Student: An arginine stands out on one helix of this target, a helix-turn-helix protein from Thermodesulfobium. The binder is an antibody Fv, numbered sequentially along its heavy and light chains.

The target sequence: MTNEFGKFLKEARIQKGINQRRLALLSGIDPGYVNKLESGKMPPPSPKVLKNIASVLGIDELDLYLRAGYITDDLTKKFSEEPEFSMMFYALKVLSKEEQKSILDFVKFKLENWEKADKSKN

The starting binder: VH: EVQLQQSGPELVQPGASVKISCKTSGYTDDSYDMHWVKQSHGKSLEWIGGIFDGDDDISYKQSFKDKATLTVDKSSSTAYMELNSLTSEDSAVYYCATTNFDYWGQGTLVTVSA VL: DILLTQSPAILSVSPGERVSFSCRASQSVGISLHWFQQRINGSPRLLIEYGQQLQSGIPSRFSGSGSGTDFTLTINSVESEDIADYYCQQTRLDPYTFGSGTKLEIK

Computed backbone of the complex, before any changes:
Amino acid sequence: MTNEFGKFLKEARIQKGINQRRLALLSGIDPGYVNKLESGKMPPPSPKVLKNIASVLGIDELDLYLRAGYITDDLTKKFSEEPEFSMMFYALKVLSKEEQKSILDFVKFKLENWEKADKSKN
Amino acid sequence: EVQLQQSGPELVQPGASVKISCKTSGYTDDSYDMHWVKQSHGKSLEWIGGIFDGDDDISYKQSFKDKATLTVDKSSSTAYMELNSLTSEDSAVYYCATTNFDYWGQGTLVTVSA
Amino acid sequence: DILLTQSPAILSVSPGERVSFSCRASQSVGISLHWFQQRINGSPRLLIEYGQQLQSGIPSRFSGSGSGTDFTLTINSVESEDIADYYCQQTRLDPYTFGSGTKLEIK
């Protein structure tokens, strides 16, 4: 079994220059949980935990969601009735990490604009 | 499948030292933590400290910093805890446990004679 | 240090009854609260990690709930083999701490 998420998490933590115990403390979890995530002994965590981890590591939370598998073949299949979404999810699946990030950054930009427009009513 | 085998019981005099071993078998991770826990008779469990292998670091509960020394021999998959300057208050069962405390040793009884 | 208060100290129930164990933390431990069973002369055995995650090999009659400061372990239908002491543990902050335990007795 490949452990792409765990390997990415470990590399990002080391790049940030913090150990497992400090990542755990700042993310609101514990060192054992971080250890099992990095070792592939635990599935990727919930979006809320991922958001906290991404914030601590200074990485994009959408990139972390992608690497955690929240965009899957099953999700792509559900959107296959919409050609534009089908192509987008296929591209995310087959593109390099750098290309995936570029697409996700564009999506984030659009969501931020939508949120600003919607906040005038909320 | 994962087993933690601890060394046998110790009967010692006050002021002595003991070294308890904990050998791990069947663990497939290349990195895991090892914790040590004290249980005095009729009392709850007390965390002594742990070796956090992923951080290459060791942490102790403050009350045990001058009492316990934790080491590991990775080539034999054996962790050790040395307790020094023993008193009757150190009489207890001592456990080793892995990451998240999912696997435990059978316990080592240490009795410090009055 | 985070104090874990378990109540009651002793639970005495009949086979088949539903029983709940309480663990209260002196400050939030987030999800980092775990439950252990210890039978007489045995080592602690992990039942539930992270408040509600049932360990492999643990009967489905055990469940956990709660977050933050208030946590509950529940046995839906108690069996005679469940006679043991039950401890909660937090791993959110050093030093890790355990509750004082609740003894389960079967009538």

What surrounds that arginine?

Tutor: Target Arg21 has Asn19 and Gln20 beside it and faces the heavy chain's CDR-H2 and the light chain's CDR-L3. Further along, target Asp30 meets the light chain, while Lys36 meets CDR-H3. All structures and binding effects here come from computation, not experiment. Each trial alters the template, meaning the best design so far.

Student: Does heavy Asp57 to Gly, with heavy Asn100 to His, strengthen predicted binding?

Tutor: No, predicted binding gets much weaker. In the template, Asp57 forms a salt bridge with target Arg21, and Asn100 rests against target Gly32 and Lys36. Glycine removes the charge and histidine adds bulk. Either could matter, but the variant has no reliable pose to inspect.

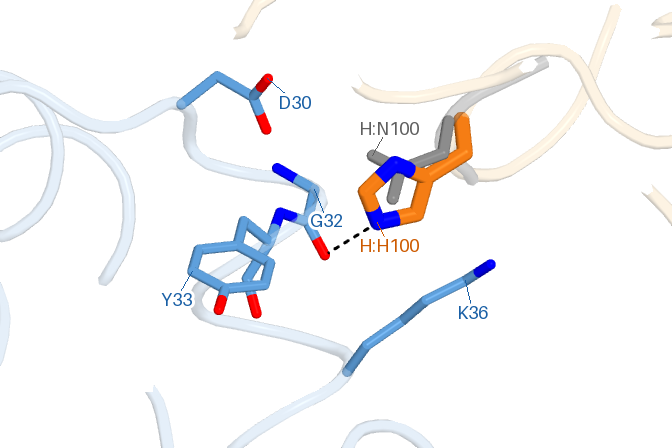
Heavy Asn100 to His near target Gly32 and Lys36, with the old side chain gray, the new one orange and target residues blue. In every panel, a dashed line is a polar contact in that particular model; only those that persist from model to model count as bonds in the text.

Student: How does heavy Asp33 to Pro, with heavy Asn100 to Arg, stack up against the template?

Tutor: Behind it in predicted binding, again without a dependable pose. Asp33 only grazes target Gly32 and Asn35. Proline may strain CDR-H1, while arginine would bring positive charge toward target Lys36.

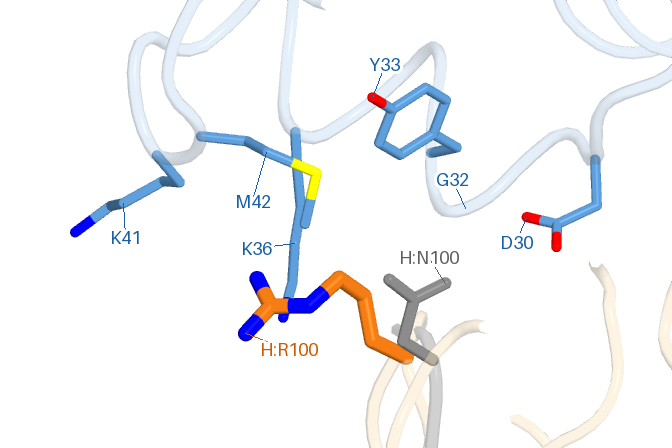
Heavy Asn100 to Arg, laid onto the earlier pose, near target Gly32 and Lys36.

Student: With heavy Ser31 to Asn and light Gln53 to Met, would binding suffer?

Tutor: No, it is predicted to improve. Ser31 hardly reaches target Asn35 and Ser39, whereas the longer Asn31 lies against target Gln20 and hydrogen bonds to it. Met53 turns a glancing touch on target Met42 into packing, which suits two nonpolar side chains. Either may help, and both enter the template.

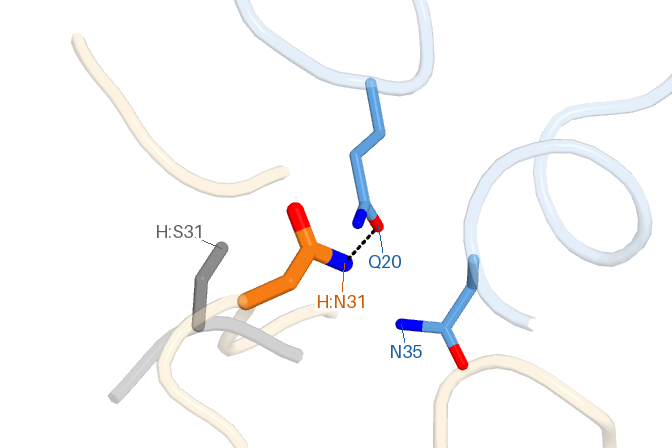
Heavy Ser31 to Asn near target Gln20 and Asn35, with the old binder laid onto the new pose.

Student: Does heavy Gly54 to Asp tighten the hold?

Tutor: No, modelled binding weakens. Neither residue keeps a contact with the target from this spot in CDR-H2. Elsewhere, light Glu49 stops packing against target Lys36, but the local contacts don't explain the result.

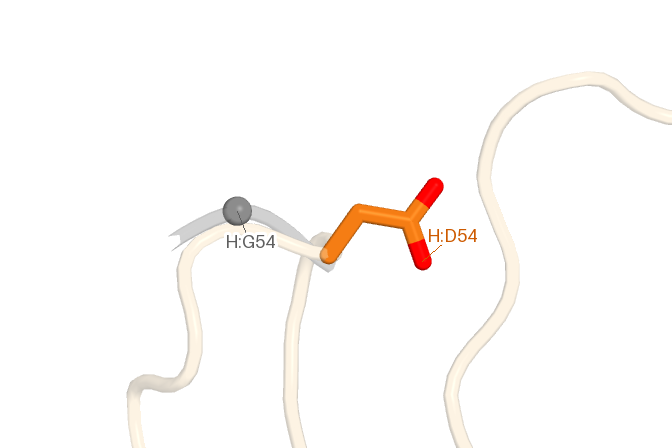
Heavy Gly54 to Asp, with the old binder laid onto the new pose and no target residue close enough to draw.

Student: Where do heavy Asp30 to Trp, heavy Ser59 to Lys and light Thr91 to Lys leave us?

Tutor: Far behind the template in predicted binding, with no trustworthy pose. Heavy Asp30 pairs with target Lys10, and light Thr91 hydrogen bonds to target Asp30; both side chains are given up. Ser59 just brushes target Arg21, where lysine could meet repulsion. The blame can't be apportioned.

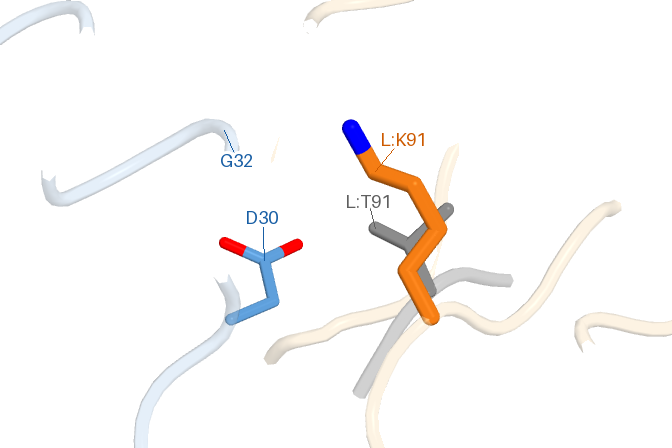
Light Thr91 to Lys near target Asp30 and Gly32.

Student: Would heavy Asp29 to Gly, heavy Asp30 to Phe and light Arg92 to Tyr hurt binding?

Tutor: Yes, it is expected to suffer. Asp29 gives up a hydrogen bond to target Asn35, heavy Asp30 its salt bridge with target Lys10, and Arg92 a hydrogen bond to the target's Gly28 backbone. None of the newcomers holds a contact. Heavy Ser59 and Asn100 gain hydrogen bonds, apparently too little to compensate.

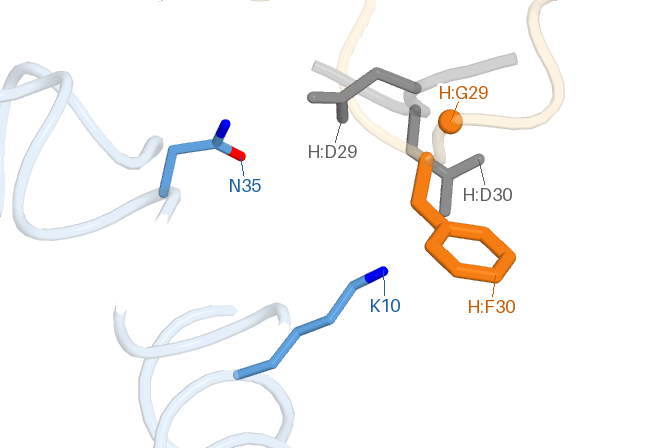
Heavy Asp30 to Phe and Asp29 to Gly near target Lys10 and Asn35.

Student: Does light Asp94 to Glu strengthen the interaction?

Tutor: Yes, predicted binding strengthens, and Glu94 joins the template. Both acids form a salt bridge from CDR-L3 to target Arg21. Glutamate is one methylene longer, so it may meet the arginine with less strain. That is an inference, but this replacement stands alone and earns the credit.

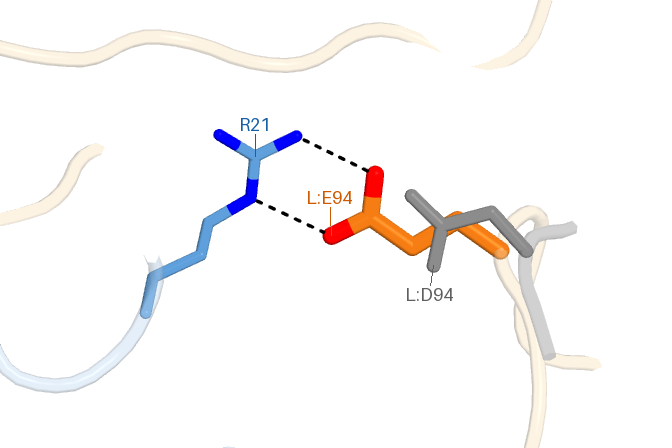
Light Asp94 to Glu beside target Arg21.

Student: How does a variant with heavy Met34 to Ile, heavy Gly54 to Asp and light Glu49 to Asp compare?

Tutor: It comes out ahead in predicted binding, so all three carry forward. Light 49, a framework position, keeps its salt bridge with target Lys36, though the shorter acid packs less against it. Heavy 34 and 54 make no lasting target contact before or after, so the gain has no evident source. Asp54 alone is unfavorable in the earlier template; here it may be tolerated or outweighed.

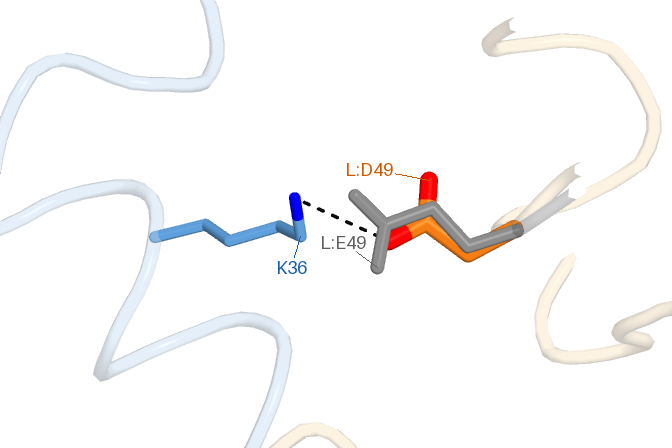
Light Glu49 to Asp beside target Lys36.

Student: If we make light Ile31 to Leu and light Ser32 to Tyr, does binding suffer?

Tutor: Yes, the prediction is weaker binding. Position 31 trades a faint touch on target Tyr33 for one on Asn122. Tyr32 lies against target Ile29 and Asp30 but lacks serine's hydrogen bond to Asp30, and light Tyr50 slips off target Lys36. A small, well-placed hydroxyl may be worth more here than a ring.

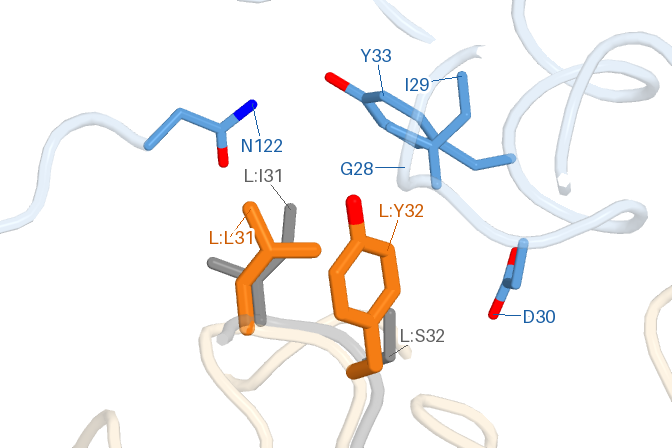
Light Ser32 to Tyr and Ile31 to Leu near target Ile29, Asp30, Tyr33 and Asn122.

Student: Do heavy Asp55 to Pro and light Gly30 to His improve the grip?

Tutor: Yes, computed binding strengthens, and the template takes both. Neither position has a stable target contact, before or after. However, heavy Phe52 now packs against target Pro31, and light Tyr50 against target Gly32. The replacements may act through loop shape, with proline restricting CDR-H2 or histidine making CDR-L1 less flexible than glycine does.

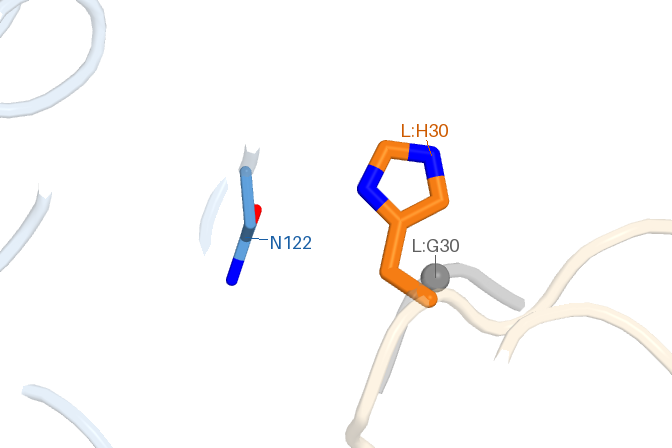
Light Gly30 to His, with target Asn122.

Student: How do heavy Phe52 to Gln and heavy Asp57 to Gln stack up?

Tutor: Far behind in predicted binding. Phe52 covers target Arg21 and Pro31, and its backbone hydrogen bonds to target Asn19. Asp57 bonds to Asn19 too and pairs with Arg21. The glutamines still touch Arg21, but those bonds and the Pro31 contact disappear. Heavy Asp33 picks up a salt bridge with Arg21, which seemingly cannot make up for the missing ring and acid.

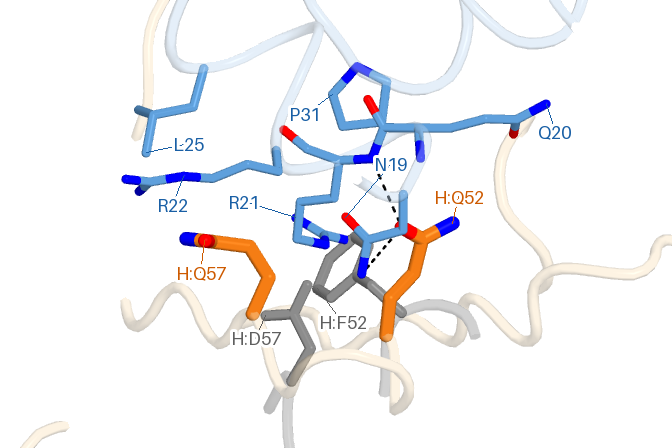
Heavy Phe52 to Gln and Asp57 to Gln near target Asn19, Arg21 and Pro31.

Student: Would heavy Asn31 to Ala with light Glu94 to Arg cost anything?

Tutor: Yes, predicted binding suffers greatly, and no convincing pose emerges. Alanine cannot supply Asn31's hydrogen bond to target Gln20, and arginine puts a positive charge where Glu94 pairs with target Arg21. Both are plausible causes.

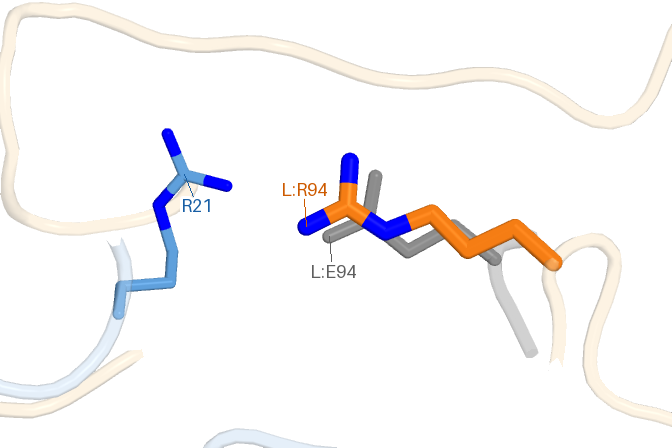
Light Glu94 to Arg beside target Arg21.

Student: Do light Ser32 to Arg, Thr91 to Tyr and Tyr96 to Ala strengthen binding?

Tutor: No, it is predicted to be much weaker. Ser32 and Thr91 both hydrogen bond to target Asp30. Arg32 makes a salt bridge there instead, Tyr91 settles against target Pro31, and Ala96 loses a marginal touch on that proline. Meanwhile heavy Phe52 leaves Pro31, and light Tyr50 leaves target Gly32. The larger side chains may displace their neighbors, so a new salt bridge is no guarantee of a gain.

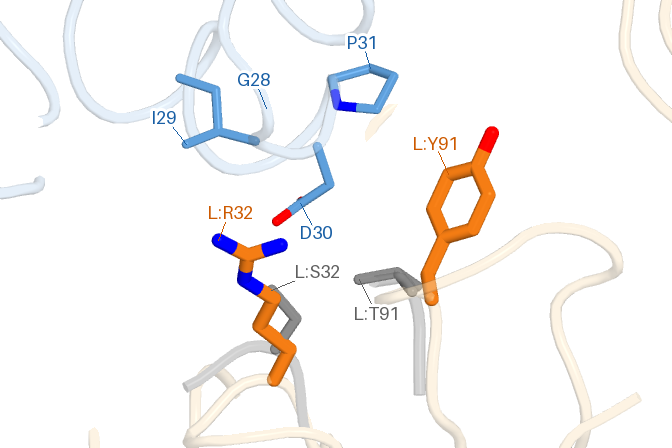
Light Ser32 to Arg and Thr91 to Tyr near target Ile29, Asp30 and Pro31.

Student: How does heavy Thr99 to Lys, with light Tyr50 to Asp, fare against the template?

Tutor: It falls far behind in predicted binding, and its pose is uncertain. Thr99 sits against target Asn35. Tyr50 spreads across target Asp30, Gly32, Tyr33, Lys36 and Met42, hydrogen bonding to Asp30 and the Tyr33 backbone. Aspartate cannot cover that surface and could repel Asp30, while lysine may crowd CDR-H3.

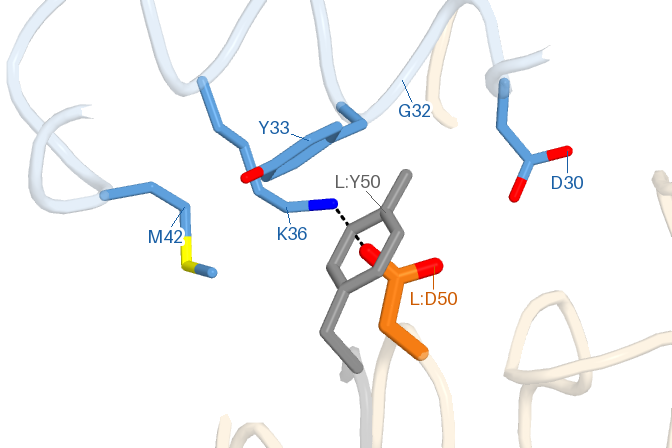
Light Tyr50 to Asp near target Asp30, Gly32, Tyr33, Lys36 and Met42.

Student: Would binding suffer from heavy Asp29 to Asn and heavy Asp57 to Lys?

Tutor: Yes, severely, according to the prediction. Position 29's hydrogen bond to target Asn35 fades to a slight touch. Lys57 sets a positive charge close to target Arg21 in place of a salt bridge, and heavy Phe52 loses its hold on target Asn19 and Pro31. Every trial removing Asp57 so far fares badly, which suggests the acid matters, though each includes another replacement.

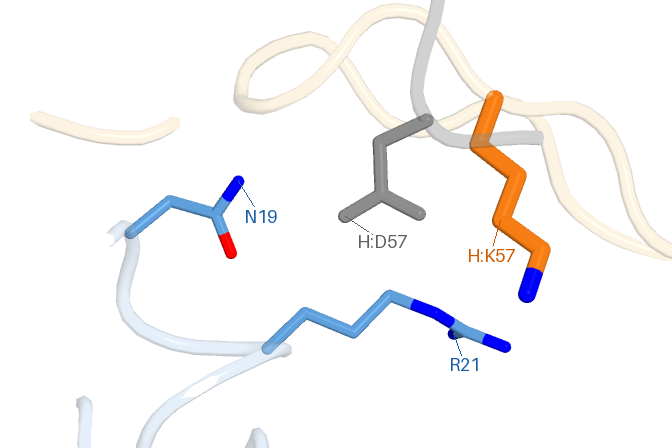
Heavy Asp57 to Lys near target Asn19 and Arg21.

Student: Does heavy Asn100 to Ile strengthen binding?

Tutor: No, predicted binding stays roughly where it is, and the template keeps Asn100. Isoleucine still packs against target Gly32 and Lys36, and swaps a hydrogen bond to target Asn35 for packing, while heavy Phe52 loses target Pro31. That hydrogen bond seems dispensable if a similarly sized side chain fills the space.

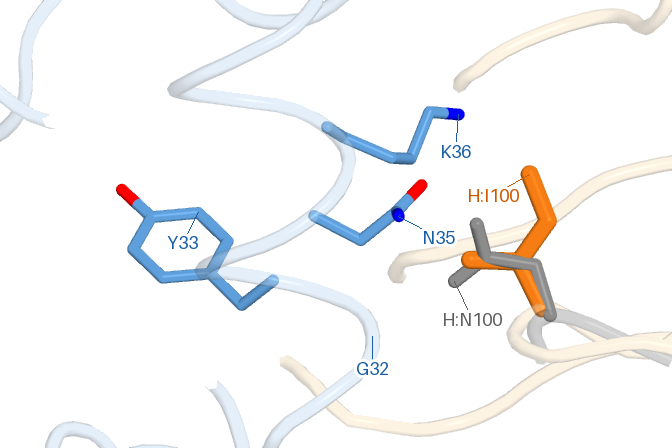
Heavy Asn100 to Ile near target Gly32, Asn35 and Lys36.

Student: How do heavy Phe52 to Ile and light Ser32 to Thr compare?

Tutor: Far behind the template in predicted binding. Ile52 still touches target Arg21 but loses Pro31 and the backbone bond to Asn19. Thr32 keeps a hydroxyl yet scarcely reaches target Asp30, and heavy Asn31's bond to target Gln20 also goes. Both replacements look mild, but each adds a branch near the backbone that may spoil a close fit.

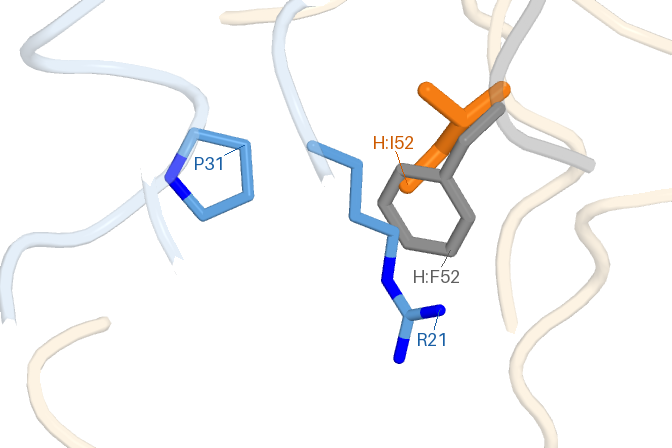
Heavy Phe52 to Ile near target Arg21 and Pro31.

Student: Which design is best overall?

Tutor: The template carrying heavy Asn31, Ile34, Asp54 and Pro55, and light His30, Asp49, Met53 and Glu94. It is predicted to bind far better than the start, with a confidently modelled interface in which heavy Asp54 now hydrogen bonds to target Asn19.

Its sequence: VH: EVQLQQSGPELVQPGASVKISCKTSGYTDDNYDIHWVKQSHGKSLEWIGGIFDDPDDISYKQSFKDKATLTVDKSSSTAYMELNSLTSEDSAVYYCATTNFDYWGQGTLVTVSA VL: DILLTQSPAILSVSPGERVSFSCRASQSVHISLHWFQQRINGSPRLLIDYGQMLQSGIPSRFSGSGSGTDFTLTINSVESEDIADYYCQQTRLEPYTFGSGTKLEIK

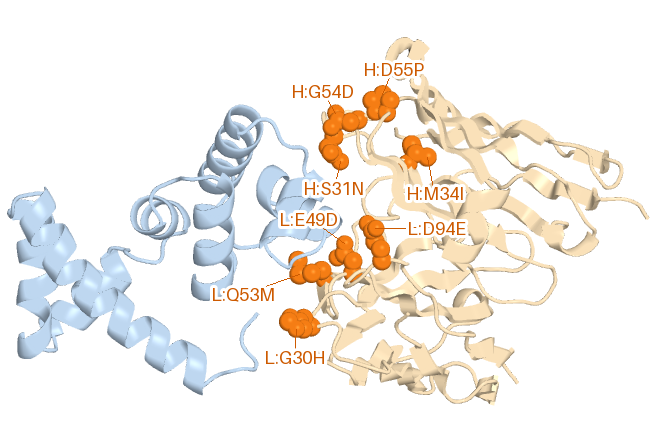
The final complex, with the target pale blue, the binder pale orange and side chains that differ from the start as orange spheres.

Student: So what does this target want from a binder?

Tutor: The predictions favor acids around target Arg21, with Asp at heavy 57 and Glu at light 94, plus Phe at heavy 52 spanning Arg21 and Pro31. Around target Asp30 they favor the small hydroxyl side chains of light Ser32 and Thr91, alongside the broad ring of light Tyr50.

They also favor acids at light 49 and heavy 30, facing target Lys36 and Lys10, and hydrogen bonds from heavy Asn31 to target Gln20 and heavy Asp29 to target Asn35. Heavy 100 accepts Asn or Ile.

They argue against positive charge facing Arg21, extra bulk at light 32 and 91, and removing the rings at heavy 52 and light 50. Most of this rests on combined replacements; the preference for Glu over Asp at light 94 is the one gain traced to a single change.